# Mutating a minibinder against a Bacteroidota lipoyl-binding domain-containing protein

The target was a lipoyl-binding domain-containing protein from Bacteroidota.

Target sequence: MKYDILVTEQGEYKTTFSRKYLIRKNYAPLNIKNVISAIPGTIIKLNIALKDEVAEGDVLLELDAMKMHNKILAPMSGIIKSIHVTEGVRVPKNFLMVEFE

Starting binder sequence: SNMYIKVRRRIREIRDALEILVRRLKREGVSKEEIIRILEKIIKYYRKELIKEMGIKDEDVLRTARNNFRFAFERLVELLN

Predicted starting complex, target first:
Amino acid sequence: MKYDILVTEQGEYKTTFSRKYLIRKNYAPLNIKNVISAIPGTIIKLNIALKDEVAEGDVLLELDAMKMHNKILAPMSGIIKSIHVTEGVRVPKNFLMVEFE
Amino acid sequence: SNMYIKVRRRIREIRDALEILVRRLKREGVSKEEIIRILEKIIKYYRKELIKEMGIKDEDVLRTARNNFRFAFERLVELLN
Repeated sequence: MKYDILVTEQGEYKTTFSRKYLIRKNYAPLNIKNVISAIPGTIIKLNIALKDEVAEGDVLLELDAMKMHNKILAPMSGIIKSIHVTEGVRVPKNFLMVEFE
Repeated sequence: SNMYIKVRRRIREIRDALEILVRRLKREGVSKEEIIRILEKIIKYYRKELIKEMGIKDEDVLRTARNNFRFAFERLVELLN
């Protein structure tokens, strides 16, 4: 089955095998330019400013969640378009924190 | 006071200066392989000097510096394609 219902936009993506499966694996998040909180927490450190150029893997910010400091890494290299958080702010799950150009 | 921001901006300045060097070497007919060797040496030197000059000790900031020098190197090599 090359392009059956296993190729979904929800990103059914846990395995890599034949070319058919690569299509499912290539369903990356629809917009990697959007850095979204995976869990609720408090912004304890913001390591970026607007229009900064960052490298993939740079620590953009740190989120205090469940008594742990979660480092939020840049998913791509690029320029910071928007920052929707400040240090000390609490964010819910699935909150858009940072946008890339 | 934000060392991450300062490090990234300084490395971008270094990259911009090295773009001038790369363009000149290309005009002079230096091979891609030789330019890459020159860049590797220069970037290694600037990375060491930047860490020393800025007194970088935090491992996360050191990683940021390494990441951004790698990114700068990749961008400079793209000028050779």

Every structure and every effect on binding described here was predicted by computer rather than measured.

## Trial 1: F71L/E74D

With F71L/E74D, computed binding went up relative to the starting design. On the binder's third helix, Phe71 had rested against Glu53, Ala55 and Ser77 of the target, and Leu71 kept the same partners. The smaller, more flexible leucine may have fitted this patch more comfortably than a rigid ring. Position 74, on the same helix, had no lasting contact as either glutamate or aspartate.

Elsewhere, the binder's Arg8 moved its salt bridge from target Asp52 to Asp58, while the binder's Asn67 lost its hydrogen bond to Asp58. Neither mutation was tested alone, so the gain belonged to the pair. This design became the running best.

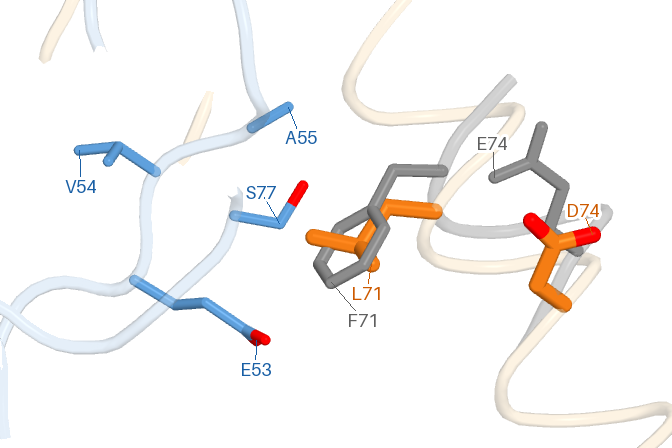
F71L/E74D is shown with old side chains in gray, new ones in orange, and the target's Glu53, Val54, Ala55 and Ser77 in blue. Throughout, dashed lines are the polar contacts of just the one model drawn; only those that persist from model to model count as bonds in the text.

## Trial 2: L71A

L71A was expected to give a weaker binder than the running best. The variant could not be placed reliably on the target, so its contacts were unknown. Alanine offers only a methyl group, probably too little to reach the surface that leucine had covered on target Glu53, Ala55 and Ser77. Since both phenylalanine and leucine had made those contacts, the position appeared to need a hydrophobic side chain of some size. Leu71 was retained.

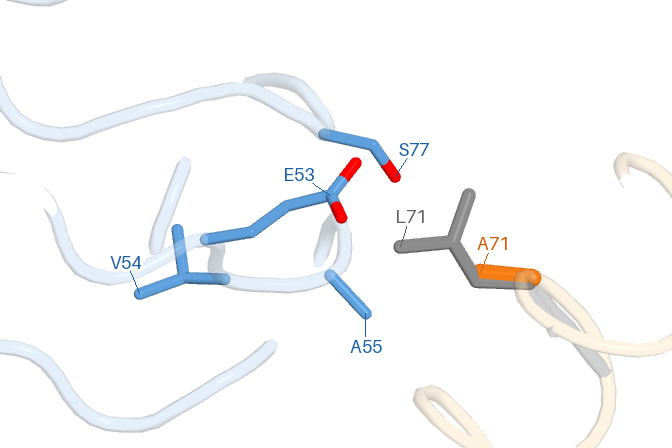
L71A is overlaid on the earlier design's pose, beside target Glu53, Ala55 and Ser77.

## Trial 3: R8Y

The mutation R8Y was predicted to be severely damaging. From the binder's first helix, Arg8 had donated a hydrogen bond to the backbone of target Asn47, leaned on Val54 and formed a salt bridge with Asp58. Arginine can do all this because it carries a charged, hydrogen-bonding tip on a long, flexible stem. Tyrosine has neither the charge nor the flexibility, which plausibly explained why no dependable binding arrangement emerged. Arg8 stayed.

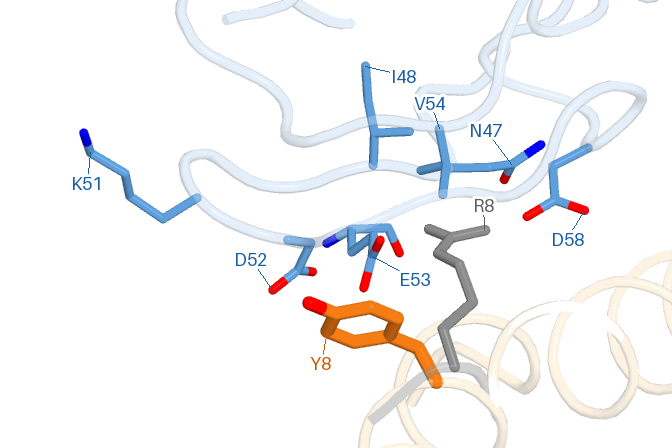
R8Y is superimposed on the earlier design's pose, near target Asn47, Asp52, Val54 and Asp58.

## Trial 4: R12N/N68L

Computed binding fell sharply with R12N/N68L. The binder's Arg12, on the first helix, had only grazed target Lys51, Asp52 and Glu53, whereas Asn68, on the third, had been hydrogen-bonded to Asp58. Leucine cannot make that bond and would put a nonpolar group beside a carboxylate. Asparagine at position 12 also removed a positive charge near acidic residues. Either change could have contributed, and the modelled complex was too uncertain to distinguish them. Both were discarded.

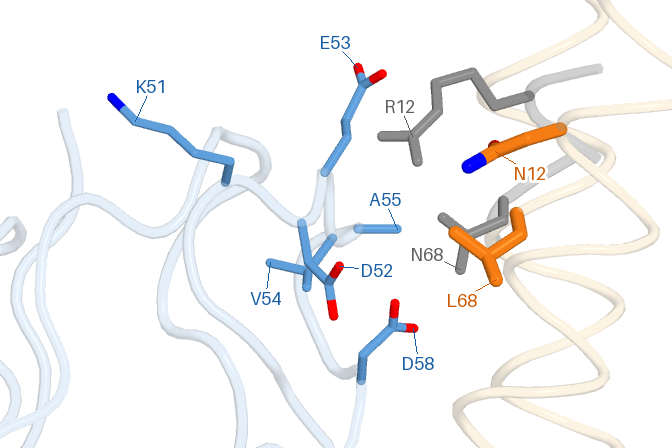
R12N/N68L is shown with target Lys51, Asp52, Glu53 and Asp58.

## Trial 5: N2S/T64S

N2S/T64S was predicted to be tolerated, leaving binding about the same. In the loop at the binder's N-terminus, Asn2 had formed hydrogen bonds with target Asn47 and the backbone of Leu46. Ser2 lay against Asn47 and still bonded to it, but lost the backbone bond. On the third helix, Thr64 had merely brushed target Asp58 and Val59, while Ser64 made a hydrogen bond to Asp58.

The binder also shifted on the target: its Arg8 gained a salt bridge to Asp52, and its Asp60 no longer nestled against target Lys71. Gains and losses may have cancelled out. The running best was unchanged.

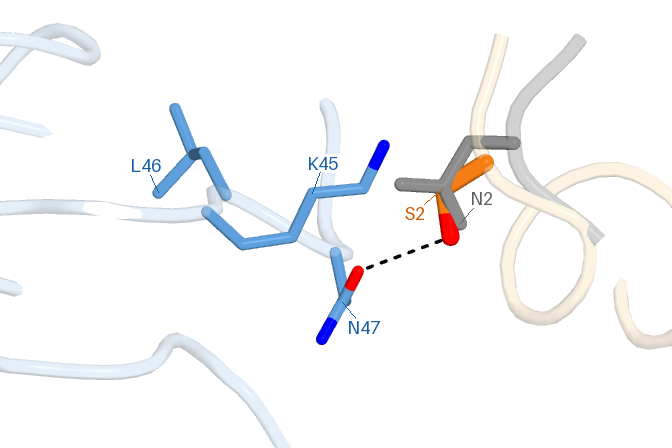
N2S is shown near target Lys45, Leu46 and Asn47, with the old binder laid onto the new pose.

## Trial 6: R9K/R15H

The pair R9K/R15H was predicted to be very harmful. Both arginines projected from the binder's first helix, Arg9 forming a salt bridge with target Asp52 and Arg15 with Glu53. Lysine keeps the charge but lacks arginine's broad, flat hydrogen-bonding group, and histidine is shorter and mostly uncharged at neutral pH. Both salt bridges may therefore have suffered, although the variant's position on the target was too doubtful to confirm this. The arginines were kept.

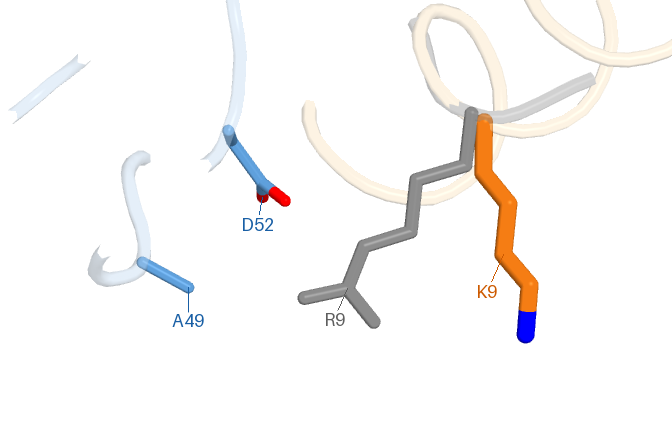
R9K is placed on the earlier design's pose, next to target Ala49 and Asp52.

## Trial 7: N2Q/R12Y

With N2Q/R12Y, the design was expected to be a weaker binder. Glutamine preserved the amide of the binder's Asn2 but lengthened its reach, possibly misaligning the hydrogen bonds to target Leu46 and Asn47. Tyr12 put a bulky neutral ring where arginine had skimmed the target's Lys51, Asp52 and Glu53. No trustworthy complex was obtained, and neither mutation could be blamed individually. The pair was dropped.

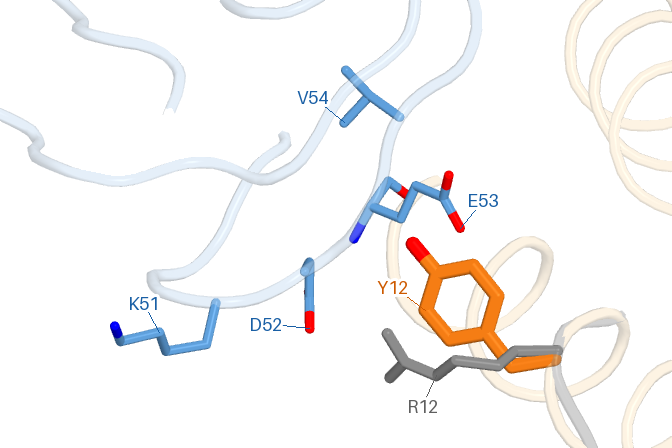
R12Y is overlaid on the earlier design's pose, facing target Lys51, Asp52 and Glu53.

## Trial 8: N2V/R15E

N2V/R15E sent computed binding steeply down. A valine side chain cannot make the hydrogen bonds that the binder's Asn2 had made to target Leu46 and Asn47. Glu15 reversed the charge facing target Glu53, so a salt bridge would be expected to give way to repulsion. That was a plausible cause, but the mutations came together and left the binding geometry unresolved. Neither was carried forward.

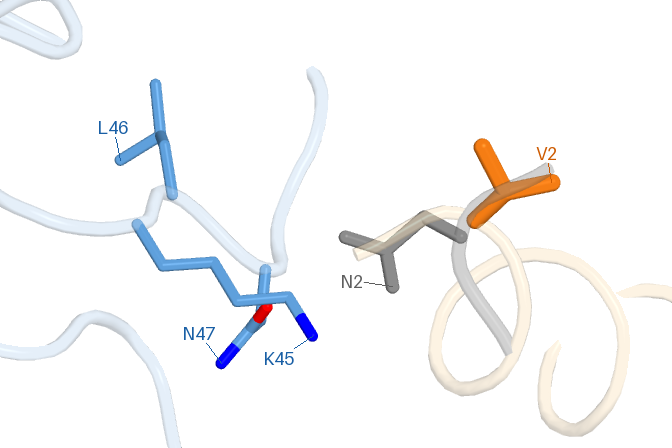
N2V is superimposed on the earlier design's pose, beside target Lys45, Leu46 and Asn47.

## Trial 9: Y4F/K48E

Y4F/K48E was predicted to be advantageous. Near the start of the binder's first helix, Tyr4 had lain against target Asn47 and Val59. Phe4, which lacks the hydroxyl, kept only the contact with Asn47. The binder's position 48, on the second helix, had no persistent contact before or after its charge reversal.

The binder settled into a different position, and its Asn67 recovered the hydrogen bond to target Asp58. Removing the hydroxyl may have allowed this adjustment, though an indirect effect of Glu48 could not be excluded. Both mutations entered the running best.

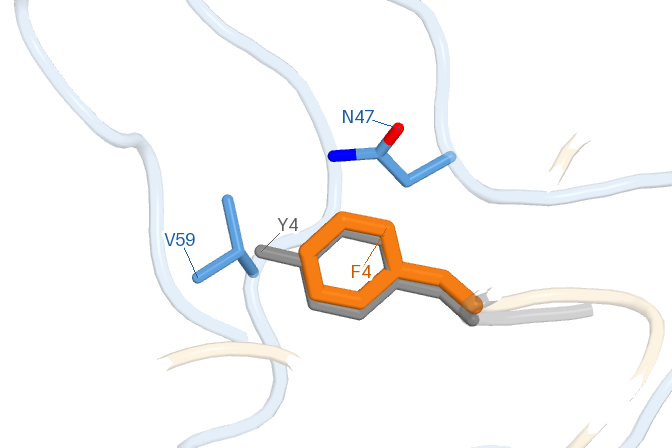
Y4F is shown alongside target Asn47 and Val59.

## Trial 10: Y46K

Computed binding went up with Y46K. This position lay on the binder's second helix, and neither tyrosine nor lysine made a lasting contact with the target, so the contacts did not explain the gain. An added positive charge might have suited the acidic site from a distance, or lysine might have favored the helix, but both ideas were conjecture. Lys46 joined the running best.

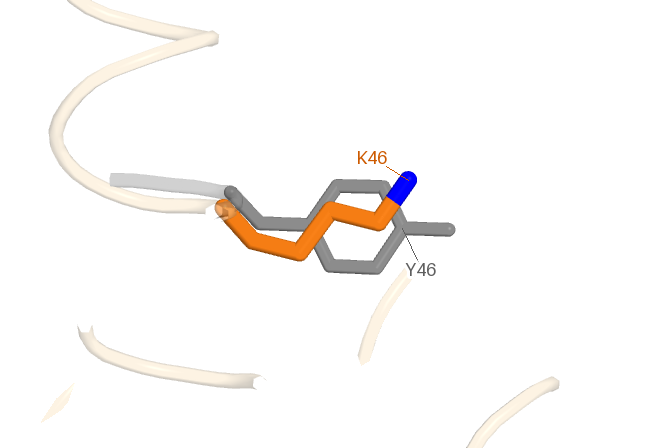
Y46K is shown on the binder, with no target residue near enough to be drawn.

## Trial 11: N67S

The N67S variant was expected to be a much weaker binder. In the running best, Asn67 on the third helix had hydrogen-bonded to both target Asp58 and the backbone of Glu56. The shorter Ser67 held on to Asp58 alone, and the binder's Arg8 switched its salt bridge from Asp58 to Asp52. The asparagine amide apparently spanned this target loop in a way that a hydroxyl could not. Asn67 was retained.

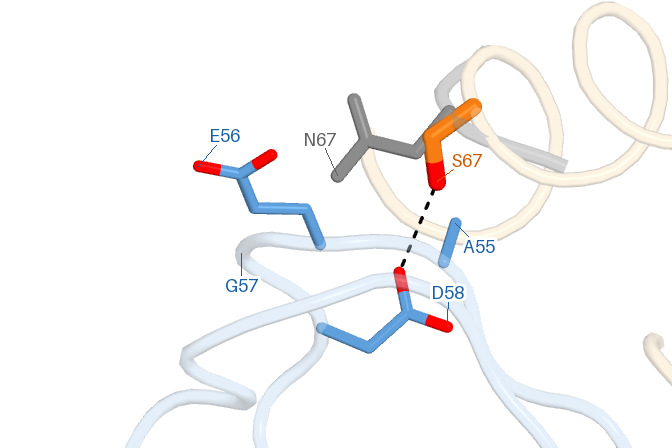
N67S is shown against the target loop of Ala55, Glu56, Gly57 and Asp58.

## Trial 12: R12S/N68R

R12S/N68R was predicted to be highly damaging. The binder's Ser12 lost the faint contact that arginine had made with target Lys51 and Glu53. Arg68 gave up the asparagine's hydrogen bond to Asp58 and reached target Glu53 instead, lying along it, bonding to its backbone and forming a salt bridge. The binder's Arg8 also gained a salt bridge to Asp52.

These new contacts did not rescue the design. Glu53 already had the binder's Arg15 and Arg75 as partners, so another arginine may have added little, while the bond to Asp58 may have been missed. As in trial 4, positions 12 and 68 changed together and could not be judged separately. The pair was set aside.

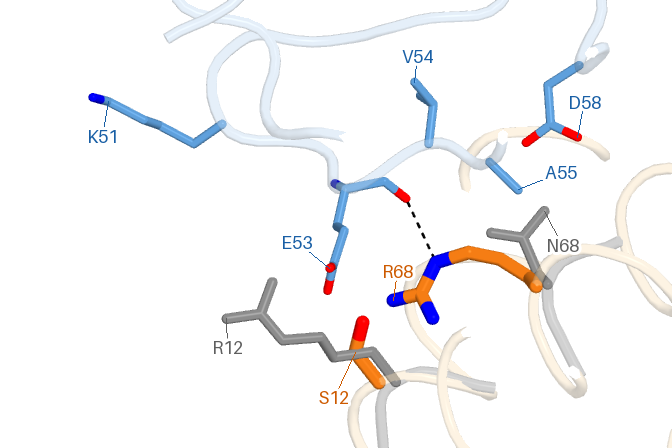
R12S/N68R is shown with target Lys51, Glu53 and Asp58.

## Trial 13: R24E

R24E was predicted to be harmful. Position 24, on the binder's first helix, had no stable contact with the target as either residue, so direct interactions offered no explanation. A more negative binder might be less attracted to an acidic site, but K48E had made a similar reversal within a favorable pair, so net charge was no sure guide. Arg24 stayed.

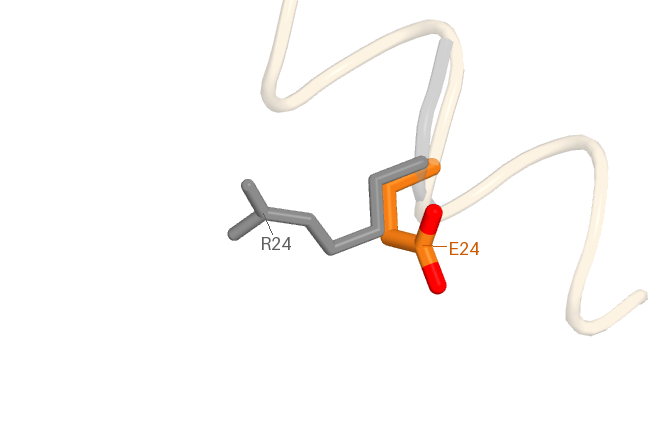
R24E is shown on the binder, with no target residue close enough to appear.

## Trial 14: I5L/R63K

Computed binding dropped a long way with I5L/R63K. On the binder's first helix, Leu5 met the same target residues as isoleucine had, Asn47 and Ile48. On the third, Lys63 lost the arginine's marginal contact with target Gly57 and Val59.

The larger changes occurred elsewhere. The binder's Phe4 gained contact with Val59 and Arg8 a salt bridge to Asp52, but Asn67 lost its bond to Asp58 and Leu71 came away from Ser77. Two conservative substitutions thus seemed to have disturbed the seating of the third helix, though which one did so was unclear. Neither was kept.

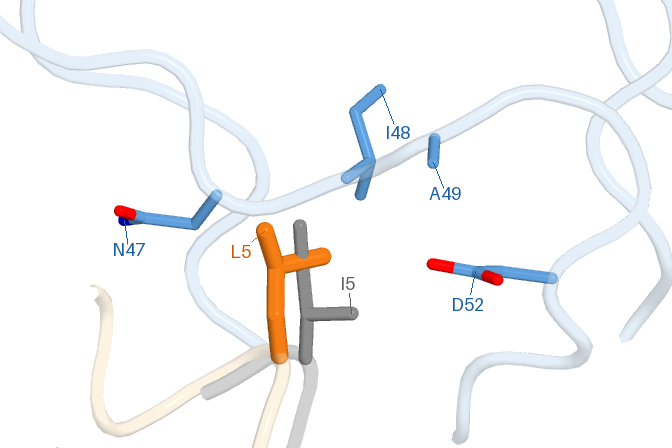
I5L is shown near target Asn47, Ile48, Ala49 and Asp52.

## Trial 15: D60G/N67E

With D60G/N67E, a far weaker binder was expected. The binder's Asp60 had sat against target Val59 and Lys71 and formed a salt bridge with the lysine. Glycine removed that side chain and could also have loosened the third helix. Glu67 replaced a hydrogen-bond donor with a negative charge facing target Asp58 and the Glu56 backbone. Either change could account for the lack of a well-defined complex, and both were rejected.

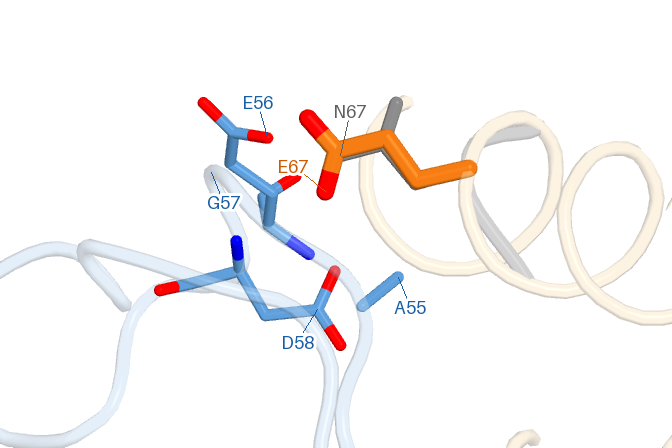
N67E is laid onto the earlier design's pose, beside target Glu56, Gly57 and Asp58.

## Trial 16: R9E/L71I

The combination R9E/L71I was predicted to be severely harmful. Glu9 put a negative charge where the binder's arginine had paired with target Asp52. Ile71 matched leucine in size but branched closer to the backbone, which might have altered its fit against target Glu53, Ala55 and Ser77. The binder's placement was unreliable, and the accompanying charge reversal prevented any verdict on isoleucine itself. The running best stood.

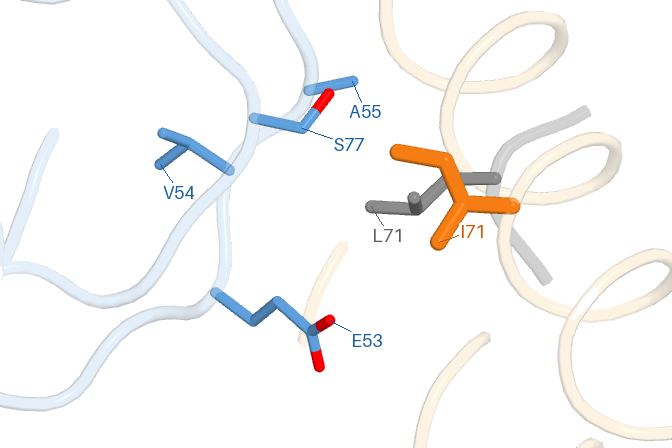
L71I is shown with target Glu53, Val54, Ala55 and Ser77.

## Trial 17: T64N

T64N lowered computed binding greatly. The binder's Thr64, on the third helix, had made only glancing contact with target Asp58. Asn64 pressed against Asp58 and hydrogen-bonded to the backbone of Val59, while the binder's Arg8 gained contact and a salt bridge with Asp52. These additions did not explain the loss. Serine had been tolerated here alongside N2S, so the larger amide may have crowded the region around Asp58. Thr64 was retained.

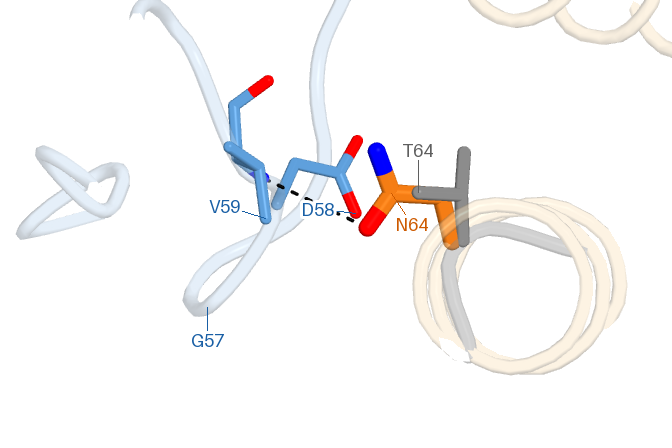
T64N is shown next to target Gly57, Asp58 and Val59.

## The final design

The best design overall was the one from trial 10, carrying Y4F/Y46K/K48E/F71L/E74D. It was expected to be a much stronger binder than the starting design, and its interface was modelled with confidence.

Final binder sequence: SNMFIKVRRRIREIRDALEILVRRLKREGVSKEEIIRILEKIIKYKREELIKEMGIKDEDVLRTARNNFRLAFDRLVELLN

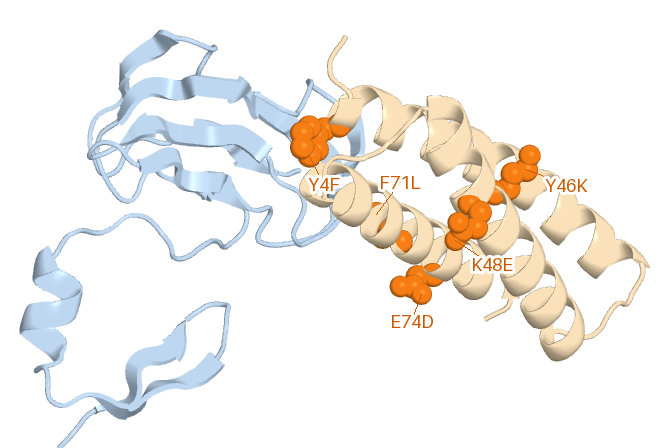
The whole final complex is shown with the target in pale blue, the binder in pale orange and the side chains that differ from the start as orange spheres.

## What this target wants from a binder

The predictions favored arginines facing the target's acidic residues: binder Arg8 toward Asp58, Arg9 toward Asp52, and Arg15 and Arg75 toward Glu53. Of these, only Arg8 was mutated alone, and Arg75 was never varied. The amides of binder Asn67 and Asn68 supplied hydrogen bonds to Asp58, with Asn67 also reaching the Glu56 backbone. The binder's Asp60 answered the positive charge of target Lys71.

Around this polar network, the models favored hydrophobic side chains of suitable size and shape: binder Phe4 and Ile5 at target Asn47 and Ile48, and Leu71 over Glu53, Ala55 and Ser77. Small polar residues suited binder positions 2 and 64. Away from the interface, Lys46 and Arg24 were preferred for reasons the contacts did not reveal.

The predictions argued against putting acidic or nonpolar side chains in place of the partners of the target's carboxylates, shortening positions 67 or 71 to serine or alanine respectively, and placing asparagine at 64. Additional contacts were no guarantee of better computed binding, which was highest with the existing network around target Asp58 intact.